# Designing a nanobody against a HicB antitoxin

The target is a type II toxin-antitoxin system HicB family antitoxin from Aerococcus sanguinicola.

Target sequence: MKKLIYPCLIREEDNVYYAEFPDFESCFTDGETFDEAVANAKDLLEGILVVYAKQGKDFPVASRVHGSEEARMVLLEGNLD

Starting nanobody, numbered sequentially: QVQLVESGGGSVQPGGSLRLSCVVSGYVSSVKAVGWFRQVPGKGLEWVSGILLRSGGTYYADSVKGRFTISQDNAKNTVYLQMNSLKPEDTAMYYCAAGRKNHVTPLLYDYWGKGTQVTVSS

Folding the sequences together gives this model.
Amino acid sequence: MKKLIYPCLIREEDNVYYAEFPDFESCFTDGETFDEAVANAKDLLEGILVVYAKQGKDFPVASRVHGSEEARMVLLEGNLD
Amino acid sequence: QVQLVESGGGSVQPGGSLRLSCVVSGYVSSVKAVGWFRQVPGKGLEWVSGILLRSGGTYYADSVKGRFTISQDNAKNTVYLQMNSLKPEDTAMYYCAAGRKNHVTPLLYDYWGKGTQVTVSS
């Protein structure tokens, strides 16, 4: 009940790295570099999980998602502490 | 510290168009994202669209894709929602919301406007 790991898909378009979570409806961020997008995505994930926990909502089961030529997949861990 | 004022609501027949405006004032440099939400009386808030102001990235709920367009005019600190091909189910109070983080989400907004009514009926 302590590790919450979700896939994050990151695509690059015109030197902007866009990140989204397949398991969370309508949750997006971006960065000017791949590393910035990953950091912002981790922050977004942890914010979402805090809200889910406060509302008593069940956490989604992580999808099995693979990267593609257009979108790299990164596994991100959210920590509620 | 940040204030949001919506305008542009009104009544229109099905198939019509409206453009909503959300004027951002106060500490505008702290605002990183703007979203549009809507609410039918007796139901919860529904996320409609969002924009990341730095990149200009835009996002839409499936129910409005192809019909609604979110945009920004940085010189006027204003975010727009162009609503085309309006349907009766688009009838709602529309709110803009602003966040201090570079996130578009149905959640996690810091500031909210008071809303503007959109009514689509024959």

All structures and binding effects here are computed rather than measured.

## Step 1

Q: I'm considering L52→Q and Y59→N in the binder's CDR2. Worth it?

A: Probably not; predicted binding falls sharply. L52 rests against target T29 and D30, and Y59 against target F28, but the variant cannot be placed reliably. Trading both for amides may remove needed nonpolar surface.

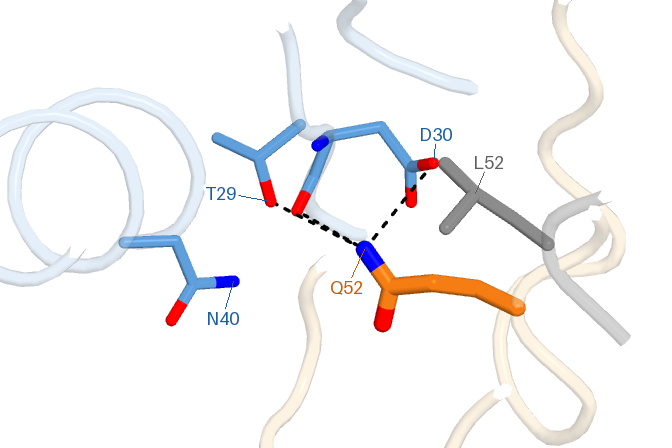
L52→Q near target T29, D30 and N40, with the old side chain gray, the new one orange and target residues blue. Here and below, any dashes link polar atoms that lie close in one sampled model; the description keeps to bonds found in a majority of the models.

## Step 2

Q: Is Y59→F with T105→N bad news for binding?

A: No, predicted binding rises, and this becomes the baseline. F59, lacking tyrosine's hydroxyl, keeps target F28 and adds Y18. In CDR3, N105 keeps target L44 and adds I48. Either added hydrophobic contact could explain the gain.

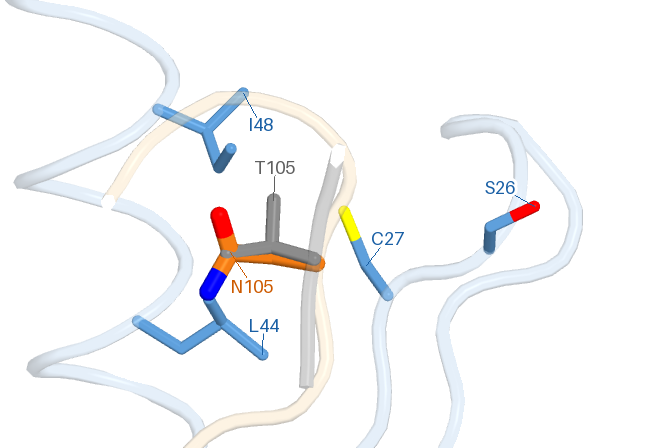
T105→N near target S26, C27, L44 and I48.

## Step 3

Q: Is L52→M with L108→G worth synthesizing if my goal is tighter predicted binding?

A: No, it is predicted to bind much worse. The leucines meet target T29 and D30 from CDR2 and helical G47 and I48 from CDR3; without them, no dependable complex emerges. Glycine removes a side chain and methionine changes the shape, so either may be responsible.

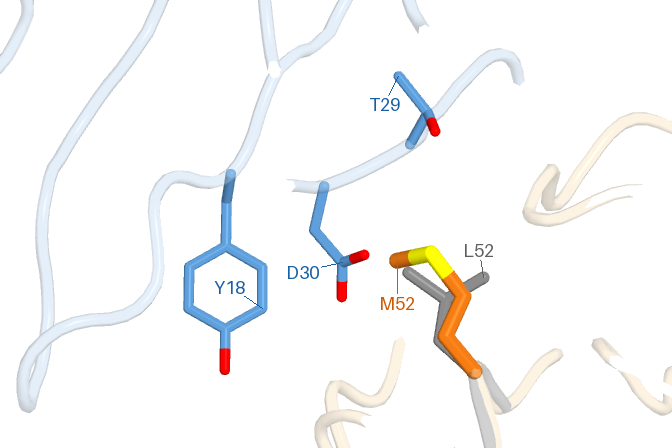
L52→M near target Y18, T29 and D30.

## Step 4

Q: Would H103→W and L108→M in CDR3 pay off?

A: Probably, yes. A binding gain is predicted, and both edits join the baseline. W103 loses histidine's hydrogen bond to target D43 but still lies against D43 and L44. M108 extends beyond target G47 and I48 to V51. Fuller coverage of this helix may help, though neither edit can take sole credit.

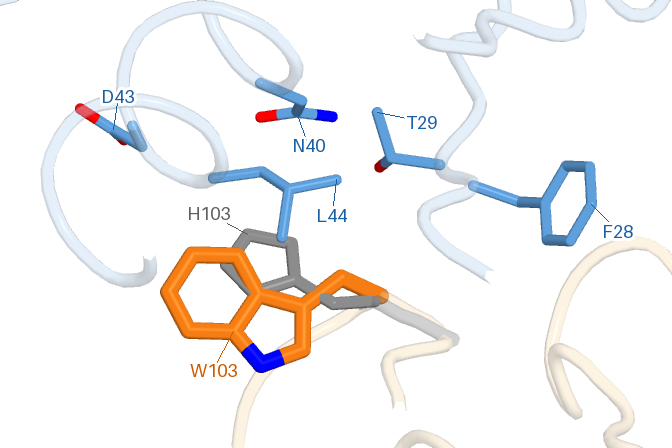
H103→W near target N40, D43 and L44.

## Step 5

Q: Does F59→N hurt binding?

A: Yes, predicted binding suffers. N59 retains target F28 but loses Y18, suggesting that an aromatic ring suits this patch better. Binder L52 and S55 pick up target F28 and Y18, respectively, while binder D62 approaches the like-charged target E25.

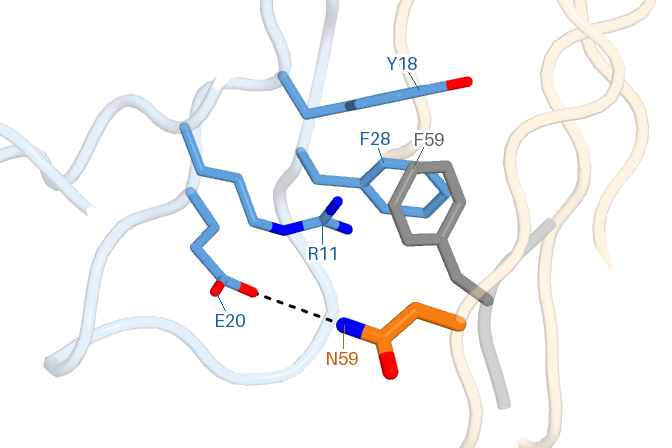
F59→N near target Y18, E20 and F28.

## Step 6

Q: Should I make P106→S with L107→E in CDR3 for stronger predicted binding?

A: No, weaker binding is expected. S106 only grazes target E25 and S26, where proline sat against S26. E107 gains a hydrogen bond to target Q55 and a salt bridge to K57, but keeps only V51 of leucine's partners I48, V51 and Y52. Binder N105 also loses its backbone bond to target S26. The new polar contacts apparently cannot cover these losses.

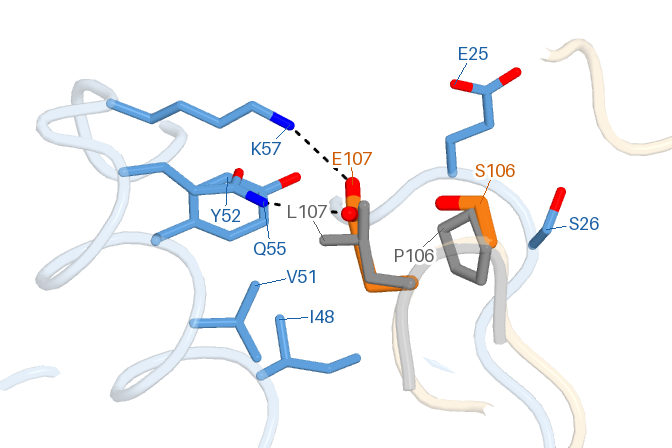
P106→S and L107→E near target S26, I48, V51, Y52, Q55 and K57.

## Step 7

Q: What about L52→Y plus W103→N? Worth it?

A: Probably not; a steep drop in binding is predicted. The model finds no convincing replacement for the complex in which L52 meets target T29 and D30 and W103 meets target D43 and L44. Tyrosine might crowd its site, but the paired edits leave the cause open.

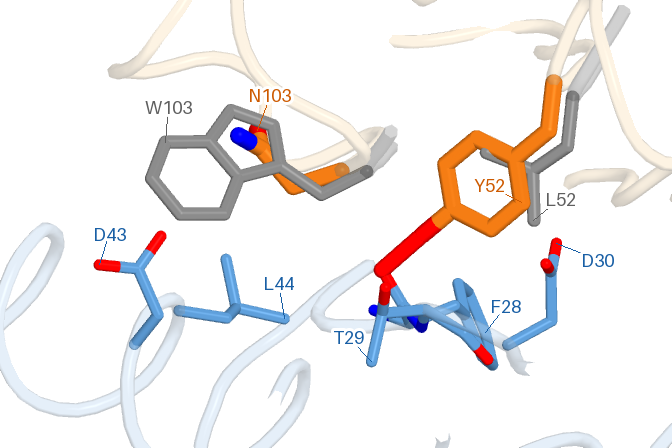
L52→Y and W103→N near target T29, D30, D43 and L44.

## Step 8

Q: Is W103→R with L107→P bad news for binding?

A: Yes, predicted binding suffers badly. R103 keeps target L44 but loses D43, despite their opposite charges. P107 retains target V51 but not I48 or Y52, and binder M108 loses target I48 too. Reduced coverage of the helix is a plausible cause.

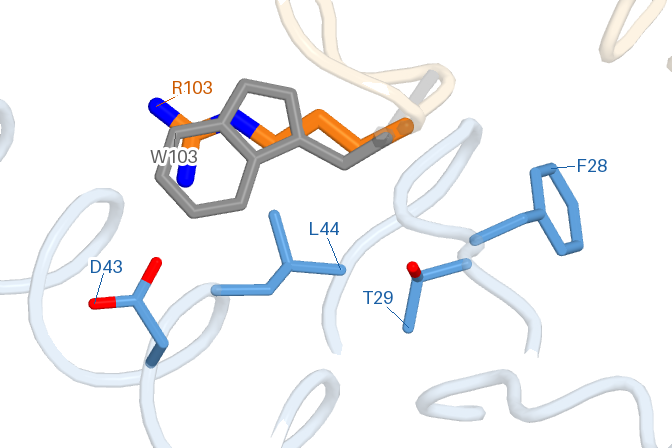
W103→R near target F28, T29, D43 and L44.

## Step 9

Q: Is the L107→E, M108→L variant worth making?

A: No, it is expected to bind far worse. Together, the old residues cover target G47, I48, V51 and Y52; neither replacement holds a lasting contact. Binder N105 loses its backbone bond to target S26. Since earlier baselines accommodate L108, a charge facing the hydrophobic patch is the likelier culprit.

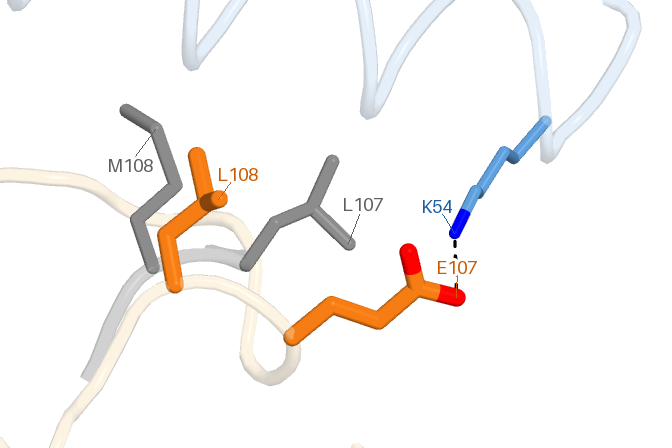
L107→E and M108→L near target K54, with the old binder superimposed on the new pose.

## Step 10

Q: I'm thinking about L107→Y. Worth it?

A: Probably, yes. Predicted binding improves, making this the baseline. Tyrosine keeps target I48, V51 and Y52 and adds a hydrogen bond to K57. Its ring seems to satisfy the hydrophobic patch while its hydroxyl serves the polar edge. Binder N105 regains target I48 but loses its backbone bond to S26.

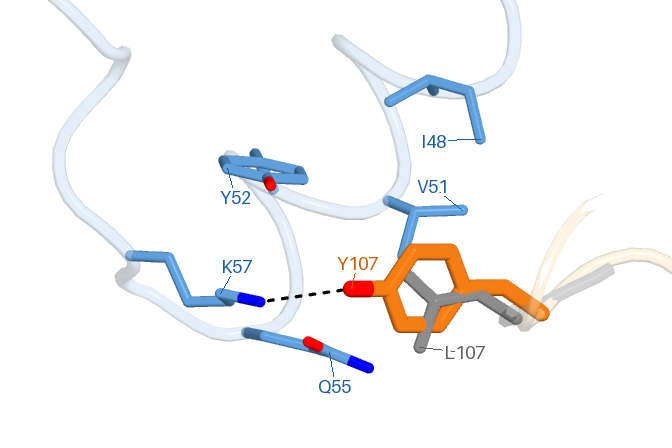
L107→Y near target I48, V51, Y52 and K57.

## Step 11

Q: Is Y107→R a problem for binding?

A: Yes, a large loss is predicted. Tyrosine's fit with target I48, V51, Y52 and K57 gives way to an uncertain placement of the binder. Arginine's charge probably suits neither the hydrophobic patch nor the positive lysine beside it.

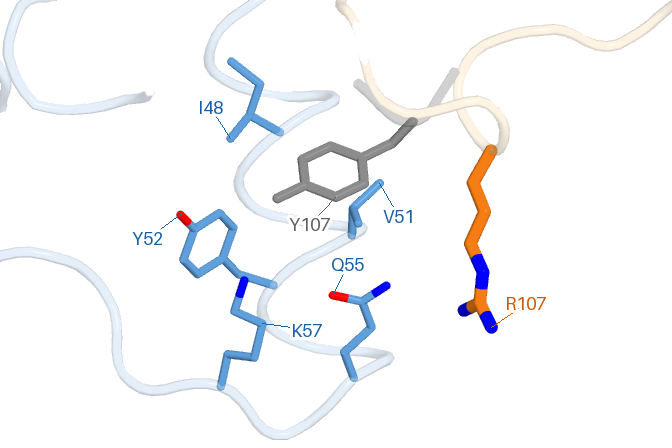
Y107→R near target I48, V51, Y52 and K57.

## Step 12

Q: Is W103→Q worth synthesizing if I'm after higher predicted affinity?

A: Probably not; predicted binding is about unchanged, so W103 stays. Glutamine keeps target L44 and drops D43. The large ring therefore seems dispensable, hinting that M108 contributes to the gain in step 4.

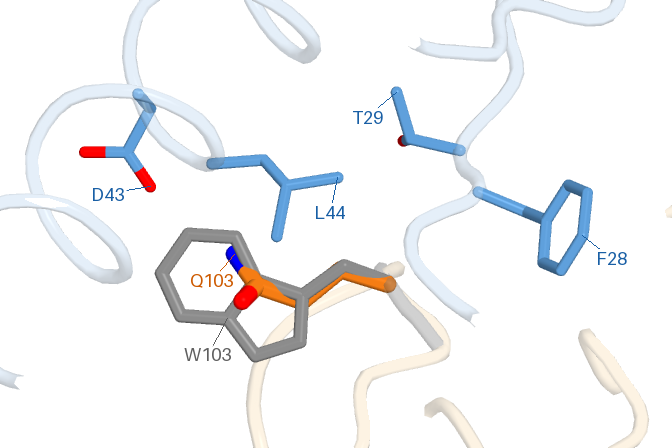
W103→Q near target D43 and L44.

## Step 13

Q: Would N102→Y in CDR3 be worthwhile?

A: Probably not; predicted binding plunges. N102 hydrogen-bonds to target T29 through its backbone, and to both the backbone and side chain of target D30. With tyrosine, no trustworthy binding arrangement appears, perhaps because the ring is too bulky here.

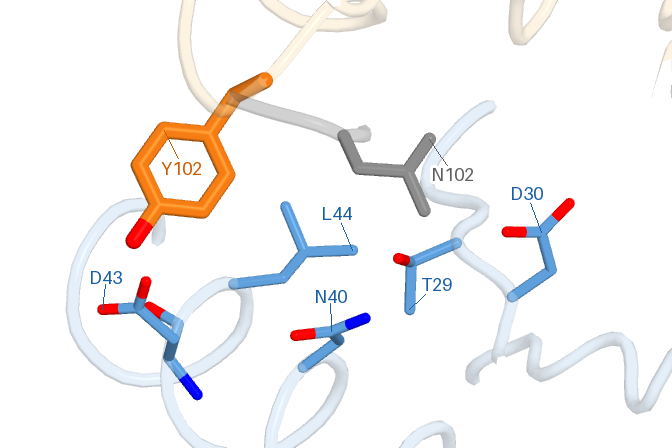
N102→Y near target T29, D30 and N40, with the variant superimposed on the earlier design's pose.

## Step 14

Q: Is S55→N with N102→D bad news for binding?

A: No, the prediction is roughly neutral, and the baseline stands. In CDR2, N55 preserves serine's contact with target V16 and hydrogen bond to D30. D102 keeps its backbone bond to target T29 but trades the D30 bonds for a nearby like charge. The contacts don't explain why this costs so little; size may matter most at 102.

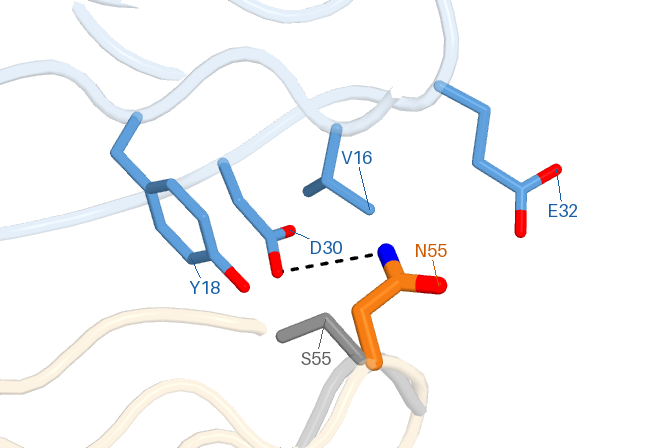
S55→N near target V16, Y18, D30 and E32.

## Step 15

Q: If I want tighter predicted binding, should I make R54→A with M108→Y?

A: No, much weaker binding is predicted. In CDR2, R54 forms salt bridges with target D30 and E36 and touches E32, while M108 covers target G47, I48 and V51. Neither replacement stays in contact. Binder N105 loses target I48, and binder Y107 switches its hydrogen bond from target K57 to Y52. Lost charge pairing and a disturbed CDR3 may both contribute.

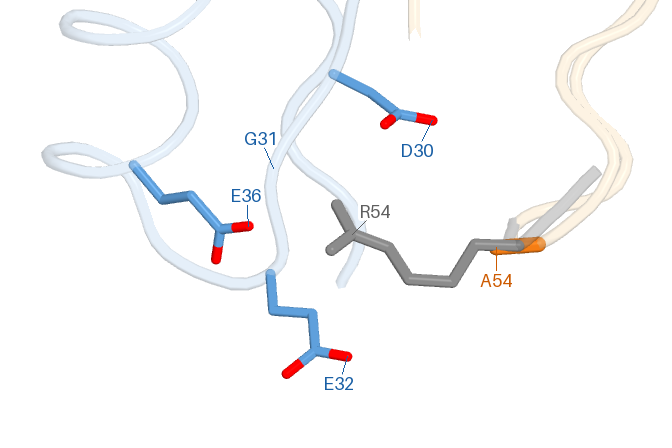
R54→A near target D30, E32 and E36.

## Step 16

Q: How about R54→Y and G57→I in CDR2? Worth it?

A: Probably not; binding is predicted to fall. Y54 touches and hydrogen-bonds to target E32 but forfeits the salt bridges. I57 meets target V16 and Y18, where glycine only brushed Y18, yet binder F59 loses that same tyrosine. The acidic patch may prefer a positive partner.

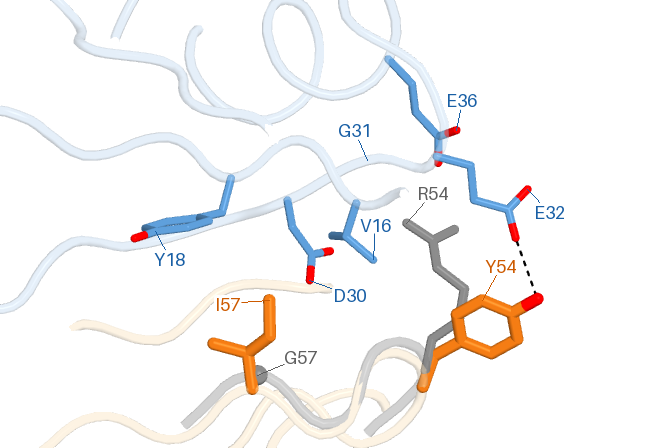
R54→Y and G57→I near target V16, Y18, D30, E32 and E36.

## Step 17

Q: Does S55→L harm binding?

A: No, little change is predicted, and S55 stays. Leucine gives up the hydrogen bond to target D30 but nestles against V16, D30, G31 and E32. Binder R54 shifts a salt bridge from target D30 to E32, and binder N102 swaps a bond to target D30's backbone for one to T29. These exchanges appear to balance.

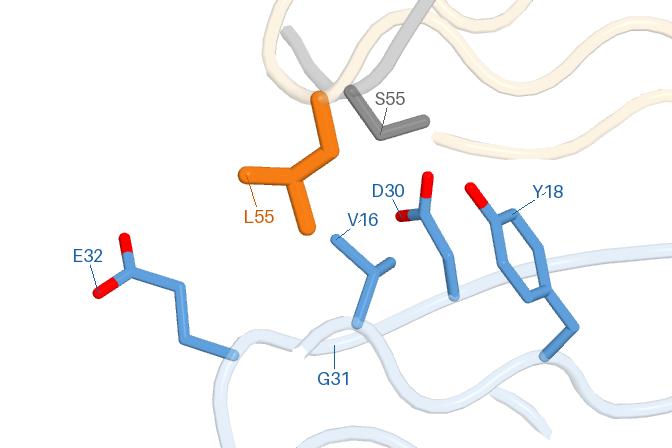
S55→L near target V16, D30, G31 and E32.

## Step 18

Q: Is N105→I with P106→A worth synthesizing?

A: No, it is predicted to bind far worse. I105 keeps target I48 and trades C27 for L44, while A106 replaces proline's contact with target S26 with a backbone hydrogen bond. Binder Y107 loses target I48 and V51, and binder N102 loses its bond to target D30's backbone. Those wider losses suggest a reshaped CDR3.

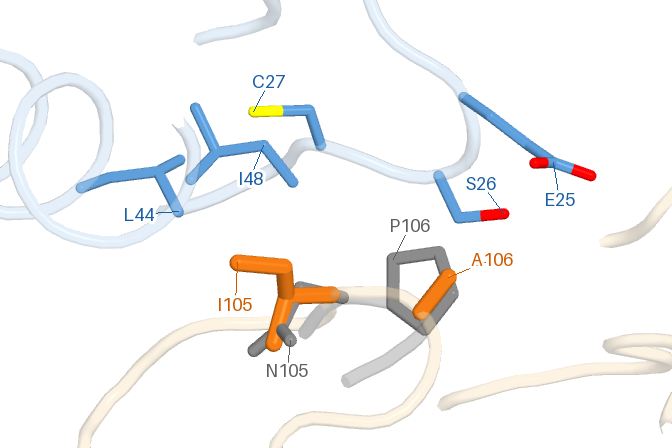
N105→I and P106→A near target S26, C27, L44 and I48.

## The final design

The best design comes from step 10 and carries Y59→F, H103→W, T105→N, L107→Y and L108→M. Its interface is confidently modelled, and its predicted binding is far better than the starting nanobody's.

Final sequence: QVQLVESGGGSVQPGGSLRLSCVVSGYVSSVKAVGWFRQVPGKGLEWVSGILLRSGGTFYADSVKGRFTISQDNAKNTVYLQMNSLKPEDTAMYYCAAGRKNWVNPYMYDYWGKGTQVTVSS

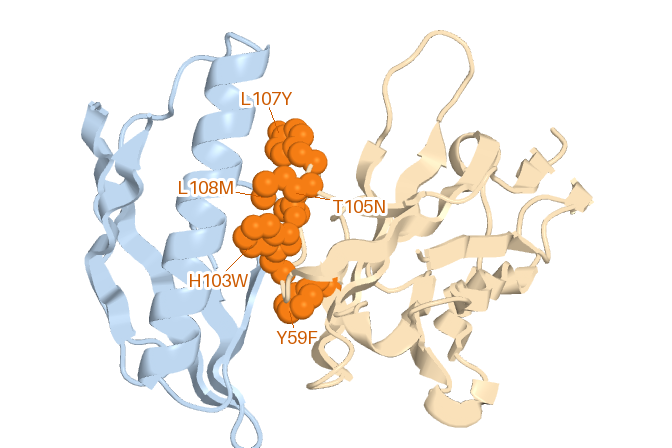
The final complex, with the target pale blue, the binder pale orange and side chains that differ from the start as orange spheres.

## What this target wants

The predictions favor hydrophobic coverage of target G47, I48, V51 and Y52. Binder Y107 and M108 supply it, with tyrosine also bonding to target K57. Every variant with a charge or proline at 107 fares worse. Binder N105 and P106 may help shape this loop.

Along the target's F28–D30 strand, the predictions favor a compact residue at binder 102, beside V104 with its backbone bond to target F28, and an aromatic at binder 59 against target Y18 and F28. Binder L52 looks worth keeping, although it is only ever changed alongside another residue.

The target's acidic surface appears to suit positive partners: binder R54 for D30 and E36, and binder K101, left untested, for D43. Binder positions 55 and 103 tolerate some variety. Above all, the predictions argue against a bulky ring at 102 and against gaining polar contacts at the expense of the helix's hydrophobic patch.